Researcher: The surface our binder covers is mainly a pair of short helical stretches and the loop between them, with a second loop alongside. The target is a probable redox protein of the C_GCAxxG_C_C family, from Desulfobulbales, possibly a single domain of it.

Target: MNEHIDTEQAAQLAGEYFGNGYHCAEAVLRALLDTMGEDSQPIVPYATAFGGGFGETFMEACGVVSGSLIAIGHKYGRKQQGDSWKEAGLLGRAVVERFIKLHGTCNCGILRNRFGEEEQMDLCREVVIQGTKSLATILNEKVDEDRASVEQRQKKCSNCA

Starting binder: QNYRYFYRAYFDYRRALALNGADTEELDELYERYLAEAKATGDFNRAFRKLSREGWRVFRRLV

Folding the sequences together gives this model.
């Protein structure tokens, strides 16, 4: 049963996890799953290699984006070979586009250079907090869309009687 | 090498402005200025830091 994620709790937990044993991708993913009441332990390791702009190269995507895409895959990934991937793909697009619209880039290196060494951890934590809130919001909107579709289908069936 | 980061910062901010429906002309001019400075001094690391920060300021003002 899909319920709304507590967006403020998820964001707060992600900020707490970041830098306390978890990097950005791990923090986002764990915070989201914990807030949903899911067992995050078997899932969070999938995020580890994405840290530091993919494997600490600091040249590719921010871990907030990576961790968000893993969370989307966990909840909405296609179940069988050949199934449409559009559902998960559209959610991933929403995450990436909102991140770009807000921060100007998904690139870890550009963000870190913009922040500077002295403020990097604090400003990255803010990106983690905001990105987790954005992810939770996107997923809550998806829940609302699914509920609306079910209600329309039920109205159609009722009228067919 | 920070040379790649310099070009990446320009393209990323330009895409972000376009996605927000914002004008890209000010960013384009900023990029050309910093590119000319980098070529003259050989210092692409400085150009990257400047564009990362100043490109963000352009972005925030327009978005």

How do they fit together?

Modeller: Every structure and outcome here is a computational prediction, and none comes from an assay. The binder is a 63-residue miniprotein that presents its first and third helices. They cover the target from I100 through the G104 and T105 loop to I110, N113 and R114, with target M59 at one edge.

Researcher: Each round changes the working design, meaning the best binder so far. Round one combines Y13L in the first helix with F48Y and F59Y in the third. What happens?

Modeller: Predicted affinity falls, and the variant has no reliable placement on the target. Binder Y13 originally lies against target G104 and I110 and hydrogen-bonds to R114, a bond leucine cannot make. Binder F48 rests on target I110 and N113, and binder F59 on target L102 and G104. Any of the changes could be responsible.

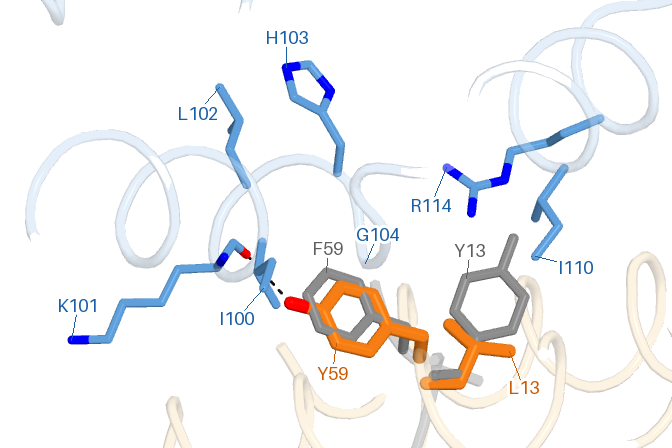
Binder F59Y and Y13L near target G104, I110 and R114, with old side chains gray, new ones orange and target residues blue. Throughout, dashed lines are the polar contacts of just the one model drawn; some don't hold up in repeat predictions, and the text doesn't count them.

Researcher: What about L19Y in the first helix, R53H in the third and V63I at the tail?

Modeller: The set is computed to be unfavorable. Binder L19 leaves target I100 and K101, and the tyrosine hydrogen-bonds to target E97 instead. Binder H53 bonds to the backbone of target N113, while binder I63 only grazes target K101, as valine does. Binder N20 also loses its bond to the target K101 backbone, so the new bonds may not repay what is given up.

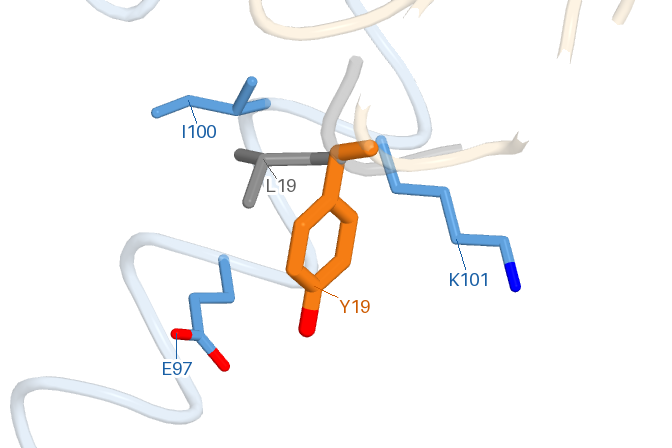
Binder L19Y beside target E97, I100 and K101.

Researcher: Next come R4V and Y5F, early in the first helix, with R53Y.

Modeller: Predicted affinity holds about level, so the starting design stays. Binder position 4 has no lasting target contact either way. Binder F5 keeps the tyrosine's contact with target M59 and adds G109, and binder position 53 still only brushes the target. Binder R8 gains a salt bridge to target E60, while some packing is lost elsewhere.

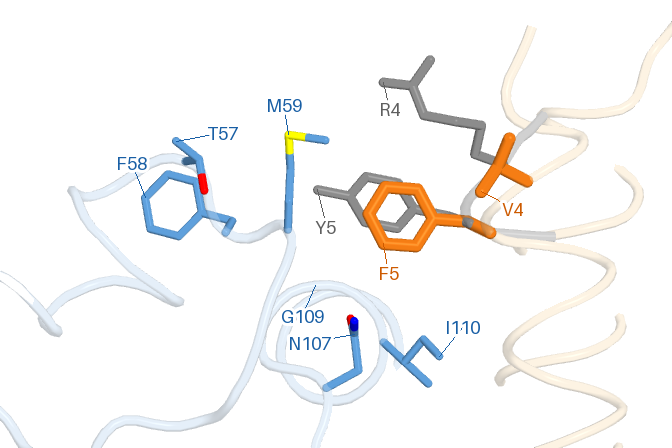
Binder Y5F and R4V near target F58, M59 and G109.

Researcher: And Y5R alone?

Modeller: Predicted affinity falls sharply, and the binding arrangement becomes uncertain. The ring of binder Y5 rests against target M59. A flexible, charged arginine is probably a poor substitute against that nonpolar side chain.

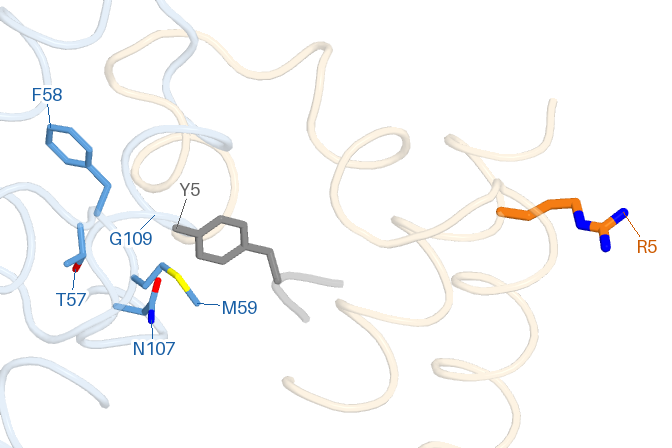
Binder Y5R laid onto the earlier design's pose, near target F58, M59 and G109.

Researcher: How does A9T fare, one turn along the helix?

Modeller: It is computed to be favorable and enters the working design. Threonine adds a methyl and a hydroxyl, yet it touches target I110 more lightly than the alanine does. Binder Y5 gains contact with target G109, while binder D12, R49 and S52 lose some packing. These contacts do not account for the gain.

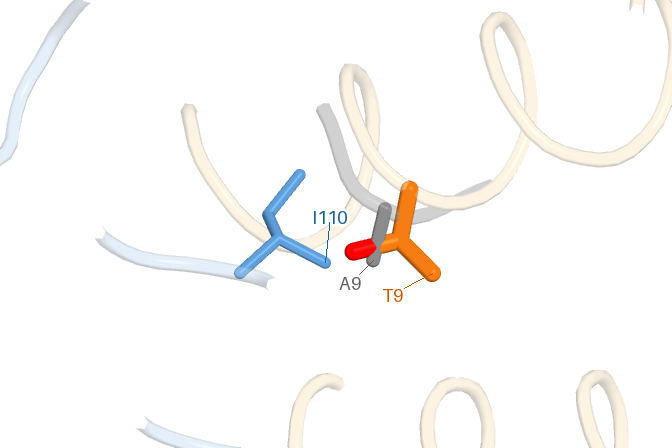
Binder A9T next to target I110.

Researcher: Now K39L in the second helix, with N45D and W56Y in the third.

Modeller: This combination is computed to be strongly unfavorable. Binder positions 39 and 45 stay clear of the target. Binder W56 covers target H103 and R114, whereas the smaller tyrosine keeps only R114 here, and binder F59 picks up target H103. That modest shift does not explain so large a drop, or tell us which change causes it.

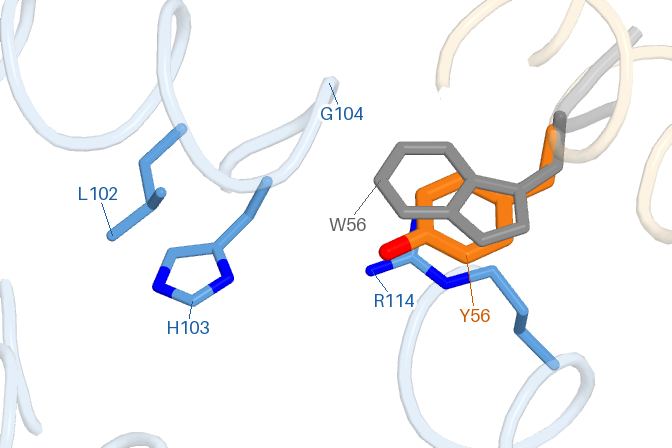
Binder W56Y beside target L102, H103 and R114.

Researcher: What does F59G do, late in the third helix?

Modeller: It brings a steep fall in predicted affinity, with no dependable fit to the target. Binder F59 covers target G104, which has no side chain and so leaves the loop backbone open. Glycine in the binder removes that cover and may also loosen the helix.

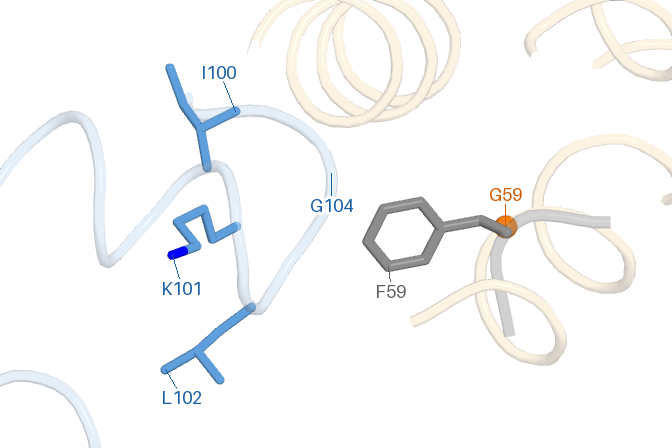
Binder F59G laid onto the earlier design's pose, near target L102 and G104.

Researcher: The next round has L17A in the first helix, Y31F in the second, and W56Y again.

Modeller: Predicted affinity rises, and all three join the working design. Binder positions 17 and 31 make no sustained target contact. This time binder Y56 keeps both target H103 and R114 and hydrogen-bonds to the L102 backbone, plausibly through its hydroxyl. Binder T9 settles against target I110, and binder S52 and R53 against target R114. W56Y has now appeared in both a gain and a loss, so it cannot take the credit alone.

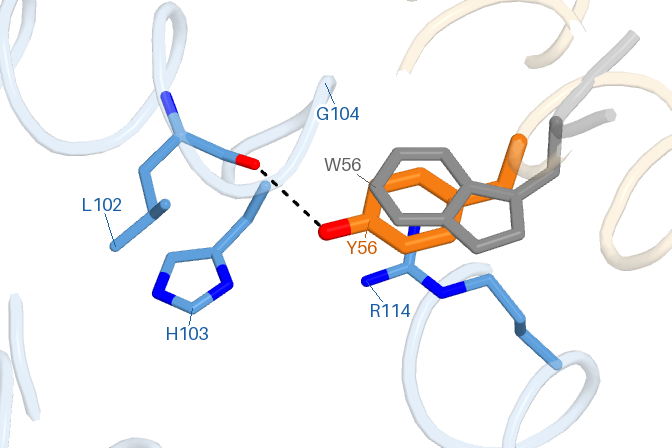
Binder W56Y with target L102, H103, G104 and R114.

Researcher: Suppose we combine R8Y in the first helix with K39E and Y56L.

Modeller: Predicted affinity falls a long way, and the binder's position is no longer well defined. In the working design, binder R8 lies along target N107 and I110, and binder K39 is off the interface. Leucine at binder position 56 lacks both the ring that covers target H103 and R114 and a hydroxyl for the L102 backbone. That is a plausible cost, though it is not isolated.

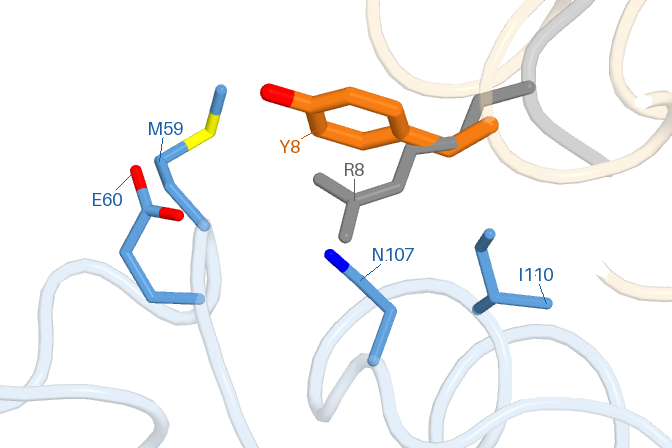
Binder R8Y near target M59, E60, N107 and I110.

Researcher: What about Y13R by itself?

Modeller: It is computed to be highly unfavorable, and no convincing complex emerges. Binder Y13 lies on target G104 and hydrogen-bonds to R114. Arginine gives up the ring and would bring positive charge toward that target arginine.

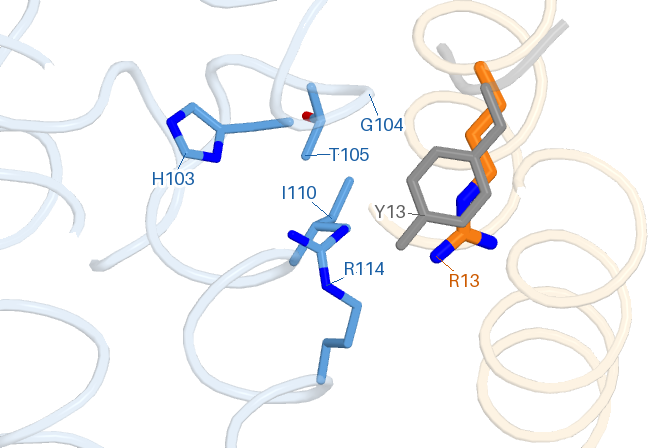
Binder Y13R near target G104, I110 and R114.

Researcher: Then R8Y with Y56R, plus L27I in the second helix?

Modeller: There is a large fall in predicted affinity, again without a trustworthy placement. Binder L27 is away from the target, and R8Y again replaces the side chain along target N107 and I110. Y56R would swap the ring over target H103 and R114 for a charge that R114 could repel. The round cannot separate these effects.

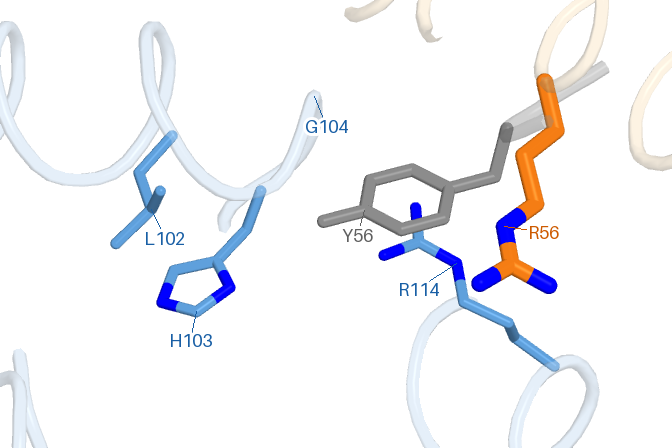
Binder Y56R beside target L102, H103 and R114.

Researcher: How does R8N compare?

Modeller: Predicted affinity falls. The long side chain of binder R8 rests against target N107 and I110, whereas asparagine only skims I110. The shorter side chain may simply cover too little of this patch.

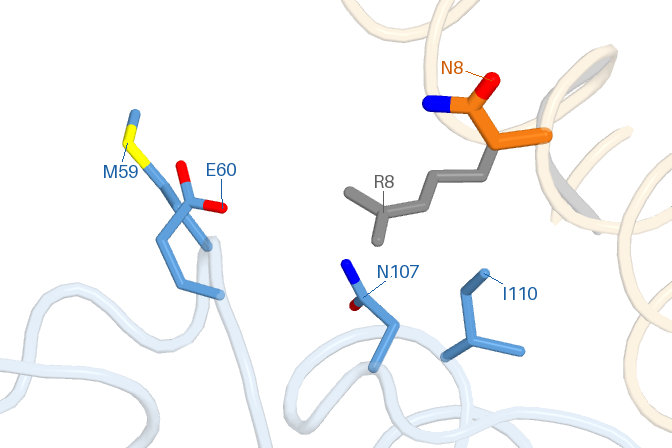
Binder R8N near target N107 and I110.

Researcher: And Y13E?

Modeller: The change is computed to be very unfavorable, leaving the binding geometry unresolved. Glutamate could in principle pair with target R114, but it cannot lay a ring over target G104. Since both charges fare badly here, the likelier need is tyrosine's flat shape, perhaps together with its neutral hydrogen bond.

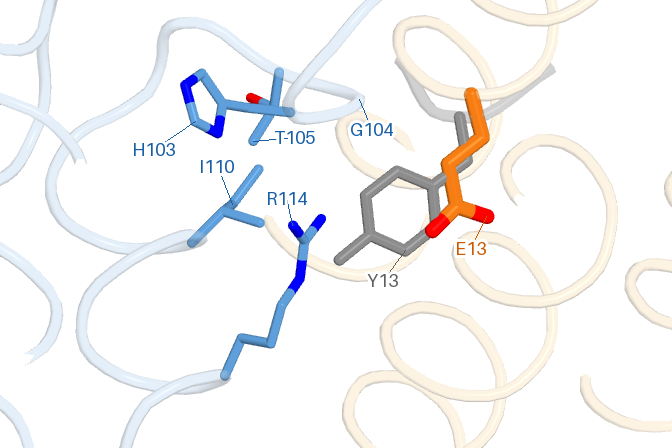
Binder Y13E near target G104, T105 and R114.

Researcher: What does R8Y do on its own?

Modeller: Predicted affinity is essentially unchanged, and the working design keeps arginine. The tyrosine loses target N107 and only brushes I110, while binder Y5 moves its backbone bond from target F58 to M59 and leaves G109. Asparagine has similarly light contact yet does worse, so bulk may matter in a way the contacts do not show. The earlier large drops with R8Y probably owe more to its companion changes.

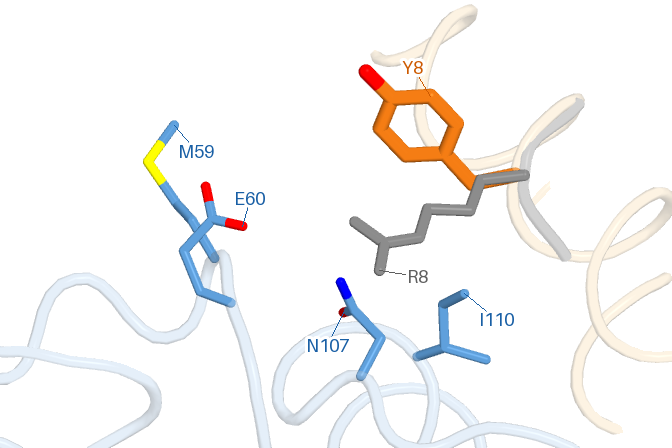
Binder R8Y with target M59, N107 and I110.

Researcher: Now F59L.

Modeller: It is computed to be roughly neutral and is not carried forward. Leucine touches target G104 more lightly than phenylalanine. Binder R60 loses its bond to the target L102 backbone, and binder L19 gains contact with target E97. Set against glycine, this suggests that binder position 59 needs nonpolar bulk, though not necessarily a ring.

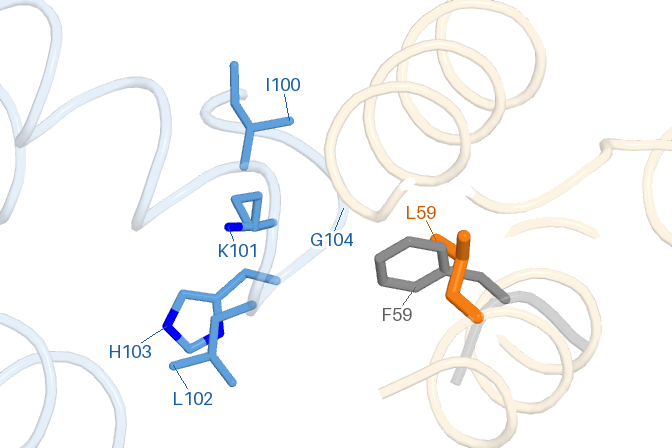
Binder F59L near target L102, H103 and G104.

Researcher: What comes of A18L in the first helix, with N45D and L62N in the third?

Modeller: Together they are computed to be favorable, and the working design takes all three. None of these positions holds a target contact before or after. Binder R60 gains a hydrogen bond to the backbone of target K101, so the effect may be indirect, through how the helices sit. No single change can be credited.

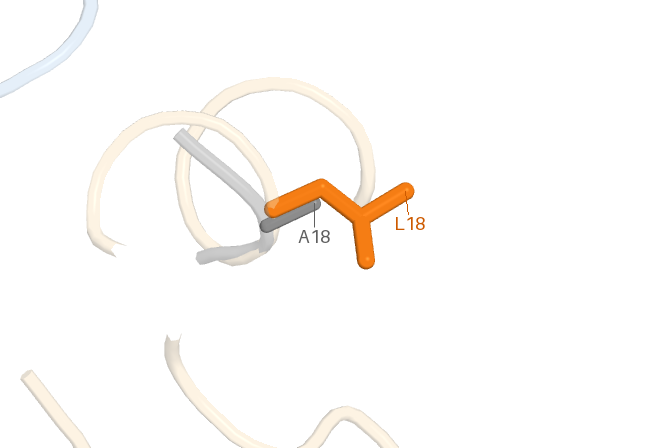
Binder A18L, with no target residue close enough to be drawn.

Researcher: And N20Y, at the end of the first helix?

Modeller: Predicted affinity falls with this change. Binder N20 hydrogen-bonds to the backbone of target K101. Tyrosine still touches K101 but bonds to the target E97 backbone instead, and binder L19 loses its K101 contact. Despite some added packing elsewhere, the compact amide seems to suit this spot better.

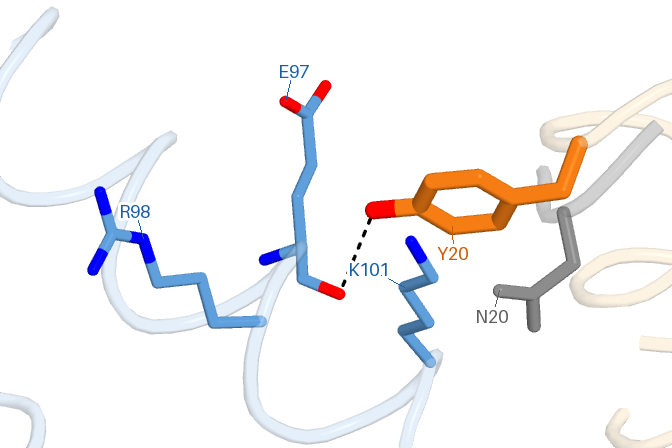
Binder N20Y beside target E97, R98 and K101.

Researcher: Take Y5R, R53Y and Y56V together.

Modeller: The result is computed to be markedly unfavorable. Binder Y5 by now bonds to the target F58 backbone and lies on G109 and I110, and arginine keeps none of that. Binder position 53 loses its bond to the target R114 backbone, and binder V56 retains target R114 but not H103 or L102. Binder R60 also ends up near the like charge of target R114. Y5R is very costly alone in an earlier design, so the others' share is unclear.

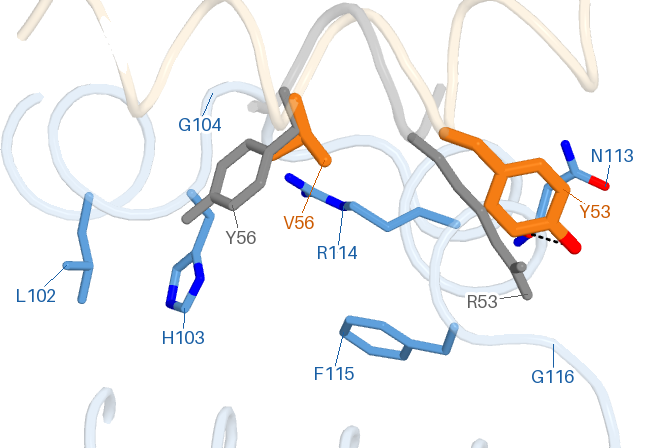
Binder Y56V and R53Y near target L102, H103 and R114.

Researcher: What about Y5F alone?

Modeller: Predicted affinity stays about the same, so tyrosine remains. Phenylalanine cannot make the hydrogen bond to the target F58 backbone and sits only loosely among F58, M59, N107, G109 and I110. With arginine faring so badly, the ring appears to matter more than the hydroxyl.

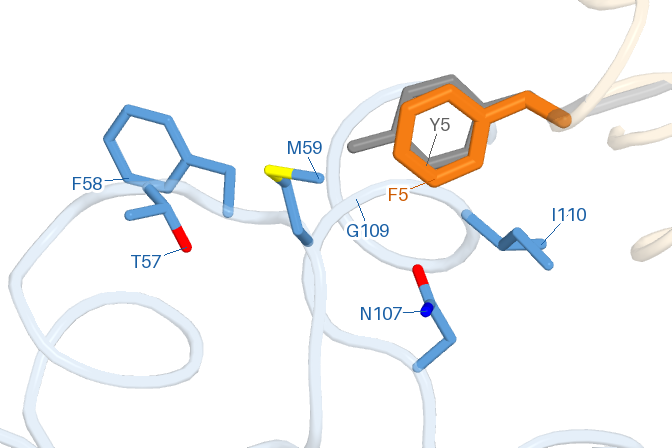
Binder Y5F near target F58, M59, G109 and I110.

Researcher: Which design is best overall?

Modeller: The one carrying A9T, L17A, A18L, Y31F, N45D, W56Y and L62N. Its predicted affinity is far above that of the start, and its interface is modelled with confidence.

Final binder: QNYRYFYRTYFDYRRAALLNGADTEELDELFERYLAEAKATGDFDRAFRKLSREGYRVFRRNV

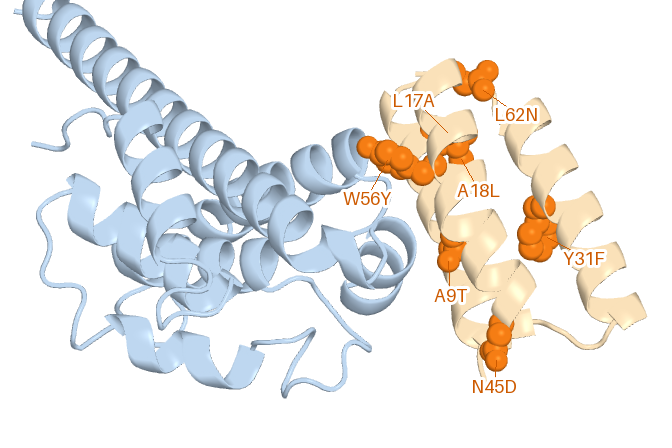
The whole final complex, with the target pale blue, the binder pale orange and side chains that differ from the start as orange spheres.

Researcher: So what does this target want from a binder?

Modeller: The predictions favor uncharged cover for its exposed loops. That means an aromatic ring at binder position 5 beside target F58 and G109, tyrosine at binder 13 between target G104 and R114, and phenylalanine or leucine at binder 59 over target G104. Around target I110, they favor threonine over alanine at binder 9 and a large side chain at binder 8.

They also favor asparagine at binder 20 for the target K101 backbone. A ring at binder 56 over target H103 and R114 looks useful too, though that evidence comes only from combined changes. Binder D12 on target T105, L19 on I100, F48 on I110, S52 on N113, R53 on R114 and R60 on the K101 and L102 backbone complete the interface, but none is tested alone.

The predictions argue against arginine at binder position 5, either charge at 13, glycine at 59, a short polar side chain at 8 and a bulky ring at 20.